# A helical minibinder against a CENP-V/GFA domain

A proline, set between a methionine and an aspartate in a loop near the target's C-terminus, marked the middle of this site. The target was a CENP-V/GFA domain-containing protein from leotiomyceta, and the binder an 86-residue miniprotein. Structures and outcomes were all computed, so every statement about binding is a prediction from a modelled interface.

Target sequence: MPEGGCFCGKTRYKYTGDVQAAATCHCRDCQKITGSAFSTNIIVPGDGFEVLGGNPKKHTVKADSGNQITSNFCPECGSTMWREGDTFGTAKVIKVGTLDDPKALNDAKPGVELYAPERVNWVKPVDGAGQKQGMPDSQAV

Starting binder: QHHDYDDDIQLVETALRMFREFRSGKASKQEIILFLIFMRANHPDFREIAAILMAAIQEGDEEAADRAEEALERFLRRLEEERRRQ

The predicted pose of the binder on its target:
Amino acid sequence: MPEGGCFCGKTRYKYTGDVQAAATCHCRDCQKITGSAFSTNIIVPGDGFEVLGGNPKKHTVKADSGNQITSNFCPECGSTMWREGDTFGTAKVIKVGTLDDPKALNDAKPGVELYAPERVNWVKPVDGAGQKQGMPDSQAV
Amino acid sequence: QHHDYDDDIQLVETALRMFREFRSGKASKQEIILFLIFMRANHPDFREIAAILMAAIQEGDEEAADRAEEALERFLRRLEEERRRQ
Repeated sequence: MPEGGCFCGKTRYKYTGDVQAAATCHCRDCQKITGSAFSTNIIVPGDGFEVLGGNPKKHTVKADSGNQITSNFCPECGSTMWREGDTFGTAKVIKVGTLDDPKALNDAKPGVELYAPERVNWVKPVDGAGQKQGMPDSQAV
Repeated sequence: QHHDYDDDIQLVETALRMFREFRSGKASKQEIILFLIFMRANHPDFREIAAILMAAIQEGDEEAADRAEEALERFLRRLEEERRRQ
């Protein structure tokens, strides 16, 4: 069962089941959340996702649509580990860099890039990945 | 009161195109799965059809894929008929 956690080790989680997709997101929110040019994510089934230790803190925002998106982070060290909410149904969106397996980032080559027009001009598109205007239901670039 | 079926029809047409591209090997499984996760979560009228397509993709057999594609085509025809009746 794949496990992950925060930088300080106090917050721990696991997921079960197959990775449904690997994606980058270049939107402004993801840039702010990660302090990076884009986020790296896997989408996993919510069934079998568990907090194994610690007390993750939640921060919820409401889109203009009324849908809620919640970031789960360690209150001690600040690591954002997964996002969830109505926008994703029951699925969990895990920040791949918080997984324990040192191969996890290499294994999570994106199949999709979200908000591709917002990609900074010094980062190249991932070869073979679908390039989306915005969220997963948007048109291709 | 009129429902704007044009947006709904466009979404279903996109789903059908992406499902066919997946079946022909022109698009990755990840791309269609992520589309369907979002479709199911954000478009309540499409929840059932998205689940049917997701199940067919996981089963991986051509009979399931044929049934799912036919279900999507029927759903599209229903939306087109409803638009005409407005």

The binder's second helix ran across the site, with Leu34 and Phe38 against that proline, target Pro136, while its first helix reached target Gln139. Each trial made substitutions in the parent, the best design so far, and was compared with it.

## The centre and start of helix 2

Trial 1, F38N, was predicted to impair binding severely. The phenylalanine had lain against target Thr87, Met135 and Pro136. Asparagine hydrogen-bonded to the Thr87 backbone and touched Asp137 but left the methionine and proline, suggesting that a polar bond was a poor trade for nonpolar cover.

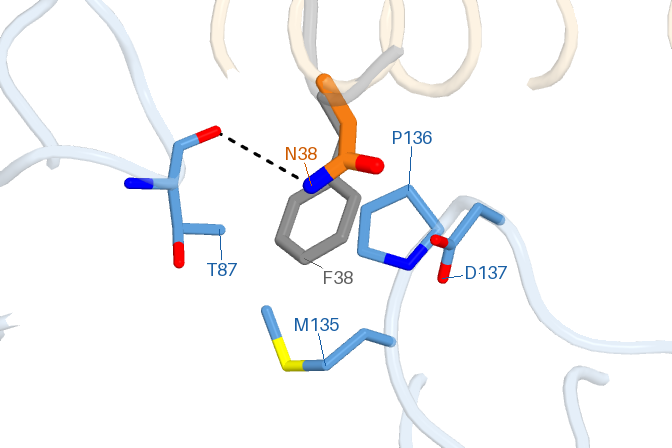
F38N is shown with target Thr87, Met135, Pro136 and Asp137, the old side chain in gray, the new in orange and the target's residues in blue. These views use one predicted model apiece and draw its polar contacts as dashes; the text goes by what most predictions agree on, which may be fewer bonds.

With K29R in trial 2, predicted binding was essentially unchanged. Neither side chain, near the start of helix 2, made a lasting contact with the target, and the parent stayed.

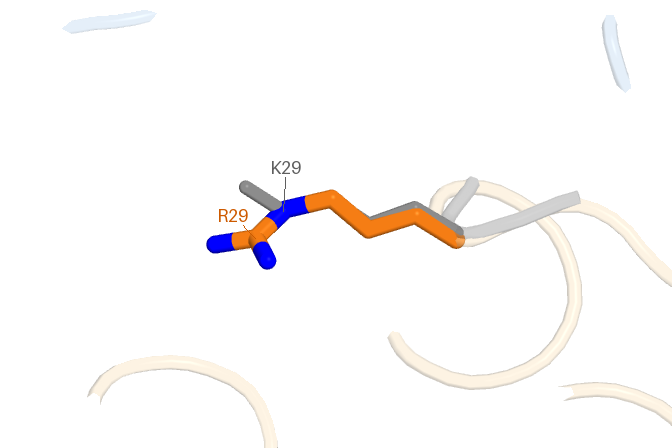
K29R is shown with no target residue near enough to draw.

## Helix 1 and the C-terminal loop, with changes in helix 2

The modelled interaction got stronger with T14M in trial 3, and this became the parent. Threonine had hydrogen-bonded to target Gln139, whereas methionine lay along Asp137, Ser138 and Gln139. Its long, flexible, uncharged side chain probably fitted more of the loop's surface.

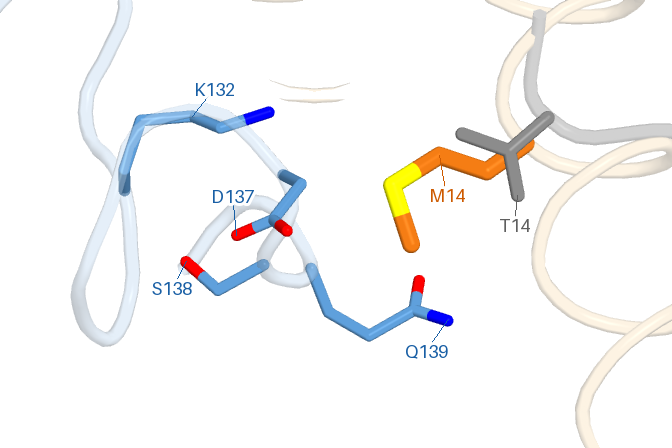
T14M appears beside target Lys132, Asp137, Ser138 and Gln139.

Trial 4 combined E31R/F38W, and predicted binding fell sharply. Arginine reached target Val112 and Gly130, where glutamate had only grazed Gly111 and Gly130. Tryptophan kept Pro136 and Asp137 but lost the phenylalanine's contacts with Thr87, Phe88 and Met135. The larger ring may have fitted badly, though the charge reversal could also have contributed.

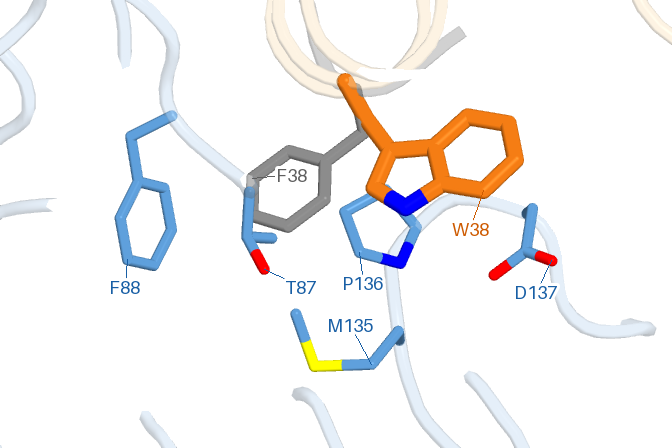
F38W is drawn among target Thr87, Phe88, Met135, Pro136 and Asp137.

In trial 5, M14Y/F38W weakened the modelled interaction. Tyrosine retained the methionine's contacts and added hydrogen bonds to target Lys132 and the Ser138 backbone. Tryptophan lost the same contacts as before, making it the likelier culprit, although it was never tested alone.

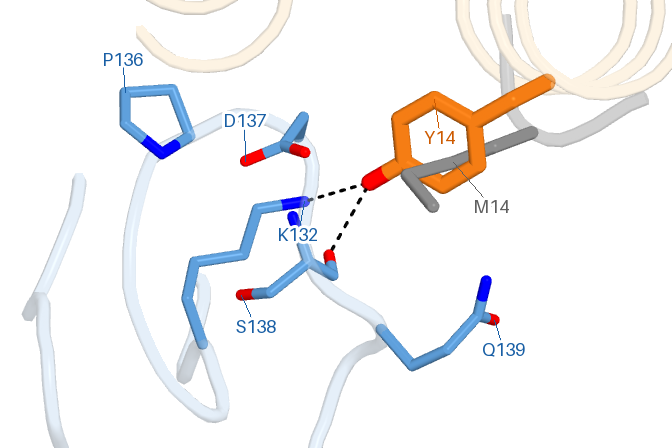
M14Y is shown against target Lys132 and Pro136 through Gln139.

M14Q/A41E, trial 6, was predicted to impair binding. Glutamine hydrogen-bonded to target Gln139 and the Ser138 backbone but no longer rested on Asp137 or Ser138. In helix 2, glutamate touched target Gly89, where alanine had skimmed the loop from Asp86 to Gly89. Either the lost packing or a negative charge near Asp86 might have been responsible.

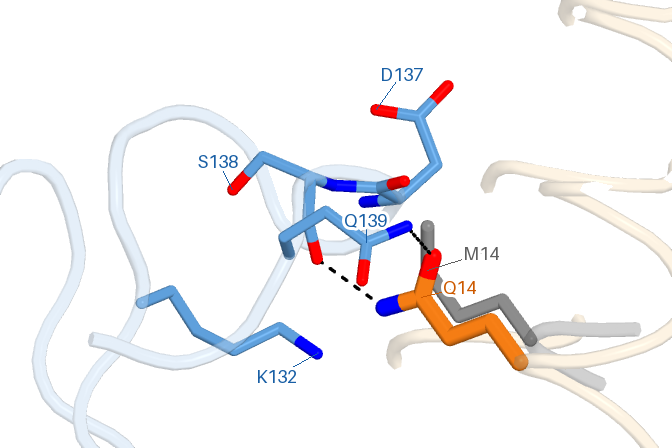
M14Q sits near target Lys132, Asp137, Ser138 and Gln139.

Predicted binding was reduced by M14K in trial 7. Lysine touched target Asp137 and bonded to its backbone, but formed no salt bridge with it and gave up Ser138 and Gln139. Binder His43 also lost its hydrogen bond to Asp137. A nearby acid was evidently not enough to make a positive charge useful.

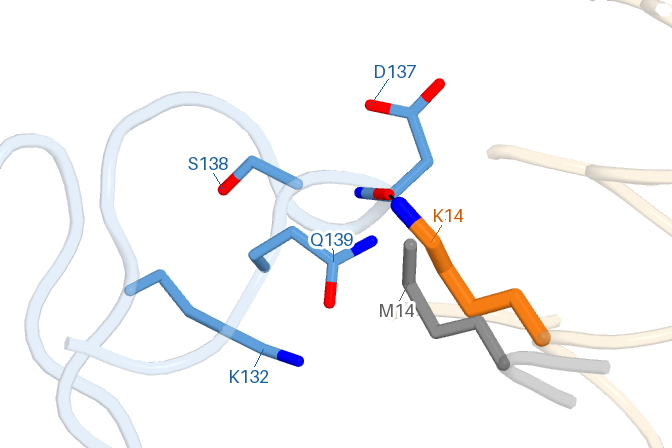
M14K is drawn with target Lys132, Asp137, Ser138 and Gln139.

Trial 8, R17Q, left predicted binding about where it was, and the parent was retained. Arginine's hydrogen bond to target Gln139 disappeared and glutamine found no steady partner, so that bond seemed to contribute little.

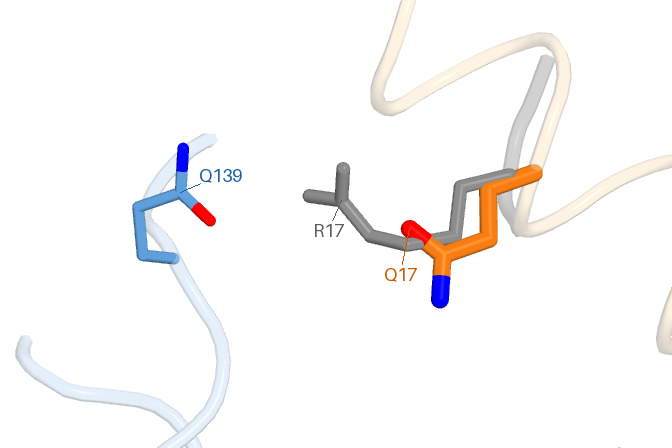
R17Q is shown beside target Gln139.

## Along the face of helix 2

E31Y was predicted to improve binding in trial 9 and was carried forward. Where glutamate had made only glancing contact, tyrosine settled against target Val112, Gly130 and Lys132. A flat ring plausibly suited the surface offered by a valine, a glycine's exposed backbone and a lysine's hydrocarbon stem.

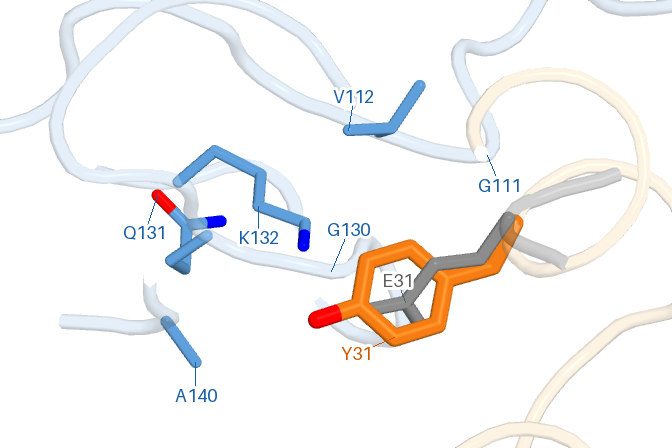
E31Y appears with target Gly111, Val112, Gly130, Gln131, Lys132 and Ala140.

With F38Q in trial 10, the modelled interaction got much weaker. Glutamine still reached target Met135, Pro136 and Asp137 and hydrogen-bonded to Thr87, but lost Phe88. As with asparagine, an amide apparently could not replace the broad nonpolar face of the ring, even with most neighbours still in reach.

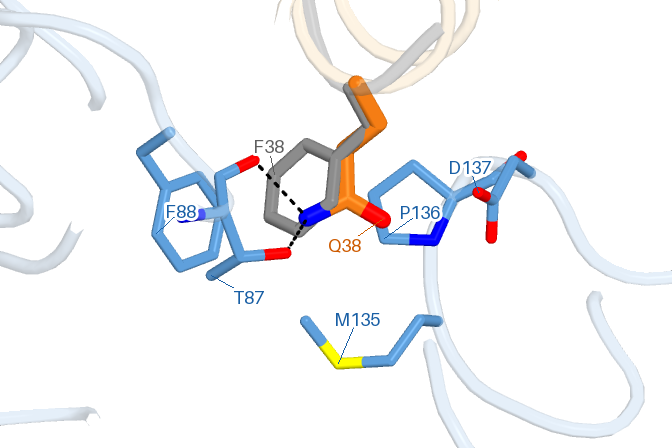
F38Q is surrounded by target Thr87, Phe88, Met135, Pro136 and Asp137.

Trial 11, I33H/I37S, greatly reduced predicted binding. Both isoleucines had leaned on Gln20 in a target strand, and histidine kept that contact while serine lost it. Stripping hydrophobic bulk from this flank was a likely cause, but the two effects could not be separated.

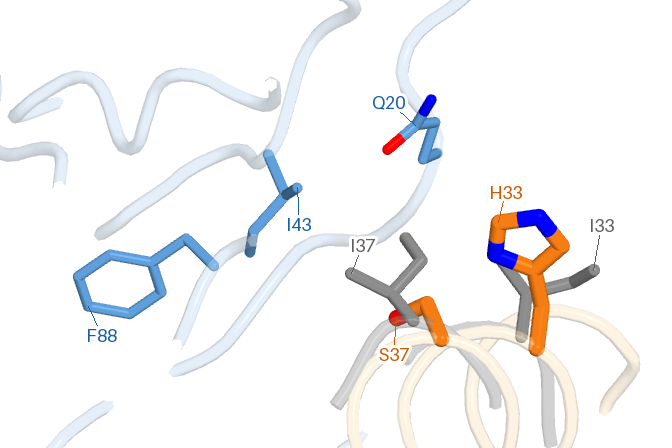
I33H/I37S is shown with target Gln20, Ile43 and Phe88.

N42H weakened the modelled interaction in trial 12. At the far end of the helix's contact face, asparagine had hydrogen-bonded to target Asn67 and to both the side chain and backbone of Thr87. Histidine held only Asn67, suggesting that the compact amide better matched this polar spot.

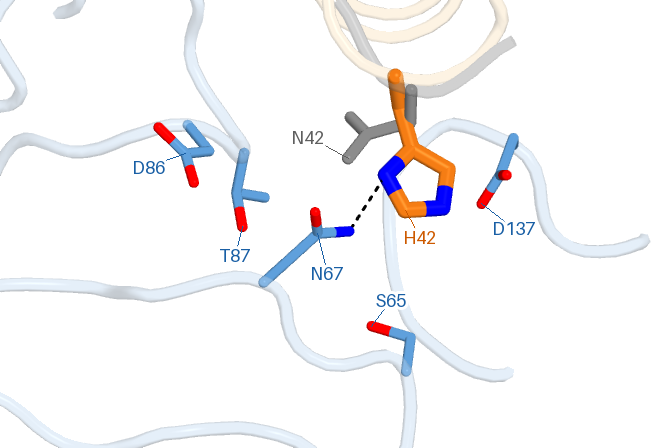
N42H is drawn near target Ser65, Asn67, Asp86, Thr87 and Asp137.

In trial 13, Q30S/F38Y improved predicted binding, giving a new parent. Serine kept the glutamine's contacts with target Ala21 and Gly111 and its bond to the Ala22 backbone. The bond to the Gly111 backbone was lost, but binder Ser28 now supplied one. Tyrosine preserved the phenylalanine's contacts except Phe88, which binder Ala41 picked up. Neither substitution could be credited alone, and the contacts did not clearly explain the gain.

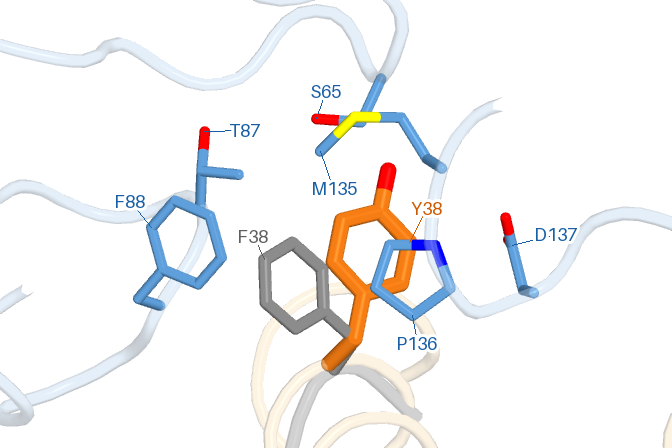
F38Y is shown among target Ser65, Thr87, Phe88, Met135, Pro136 and Asp137.

## The connecting loop and the flanks of helix 2

S28K/Y31E, trial 14, was predicted to impair binding. In the loop before helix 2, lysine touched target Gly111 and Gly128 but lost serine's backbone hydrogen bond to Gly111. Glutamate kept Val112 while abandoning Gly130 and Lys132. The result agreed with the earlier preference for tyrosine, though the lysine may have shared the cost.

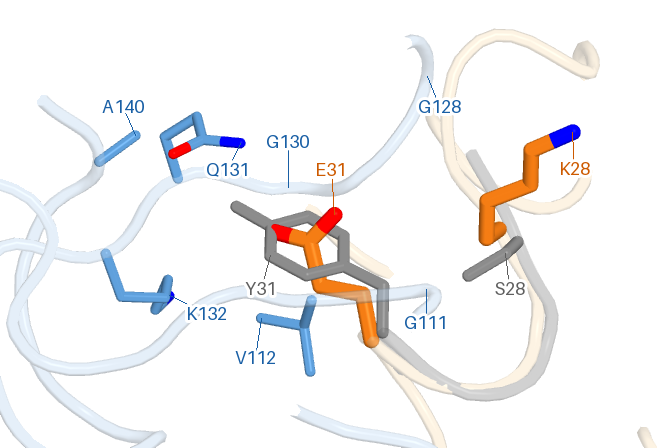
S28K/Y31E appears with target Gly111, Val112, Gly128, Gly130 through Lys132, and Ala140.

The modelled interaction got weaker with F35H/I37L in trial 15. Histidine stayed against target Asp137, as phenylalanine had, and added a hydrogen bond to the Pro136 backbone. Leucine kept isoleucine's contact with Gln20. With no partner lost, the contacts left the decline unexplained.

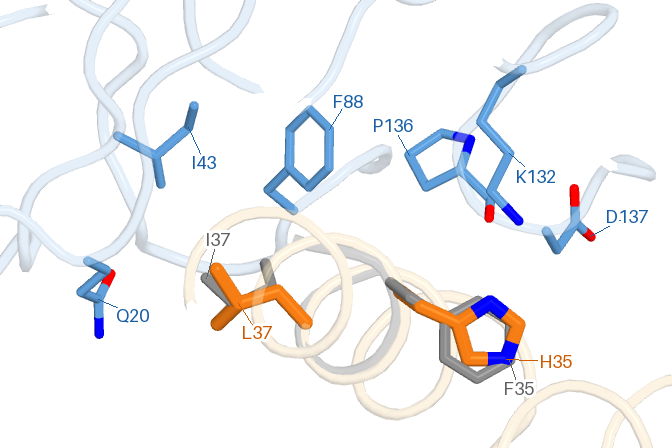
F35H/I37L is drawn with target Gln20, Ile43, Phe88, Lys132, Pro136 and Asp137.

Trial 16, I33M, made no appreciable difference to predicted binding and was not adopted. Methionine rested on target Gln20 just as isoleucine had, so another nonpolar side chain seemed to serve equally well.

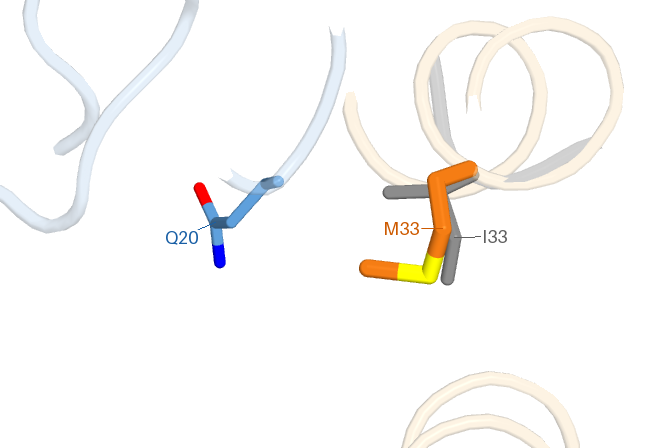
I33M is shown next to target Gln20.

## The interface as a whole

The best design came from trial 13 and carried T14M/Q30S/E31Y/F38Y. Its predicted binding was far stronger than that of the starting design.

Final binder: QHHDYDDDIQLVEMALRMFREFRSGKASKSYIILFLIYMRANHPDFREIAAILMAAIQEGDEEAADRAEEALERFLRRLEEERRRQ

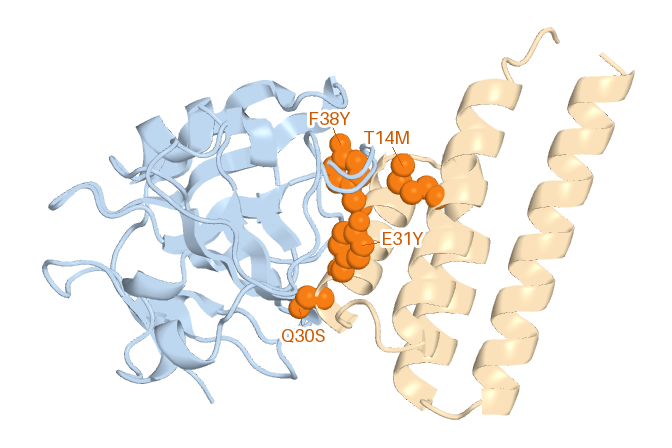
The final complex is shown with the target in pale blue, the binder in pale orange and the side chains changed from the start as orange spheres.

The predictions favored a largely nonpolar helical face with hydrogen bonds at either end. Binder position 38 needed an aromatic ring, phenylalanine or tyrosine, over target Thr87, Met135 and Pro136. Tyrosine at 31 suited the target's Val112, Gly130 and Lys132 patch, and methionine at 14 suited its Asp137 to Gln139 stretch. The best design also kept Phe35 against target Asp137, Ile33 and Ile37 against Gln20, and the untested Leu34 against Ile43, Val112, Leu114 and Pro136. Small polar side chains secured the ends: Ser28 and Ser30 bonded to target backbone, and Asn42 to target Asn67 and Thr87.

The predictions argued against amides at binder position 38, lysine at 14 and histidine at 42. Tryptophan at 38 and more polar residues at 33, 35 and 37 also looked unfavorable, though only in paired substitutions. The changes tried at 17 and 29 mattered little. Above all, the models discouraged giving up broad packing in exchange for a new hydrogen bond.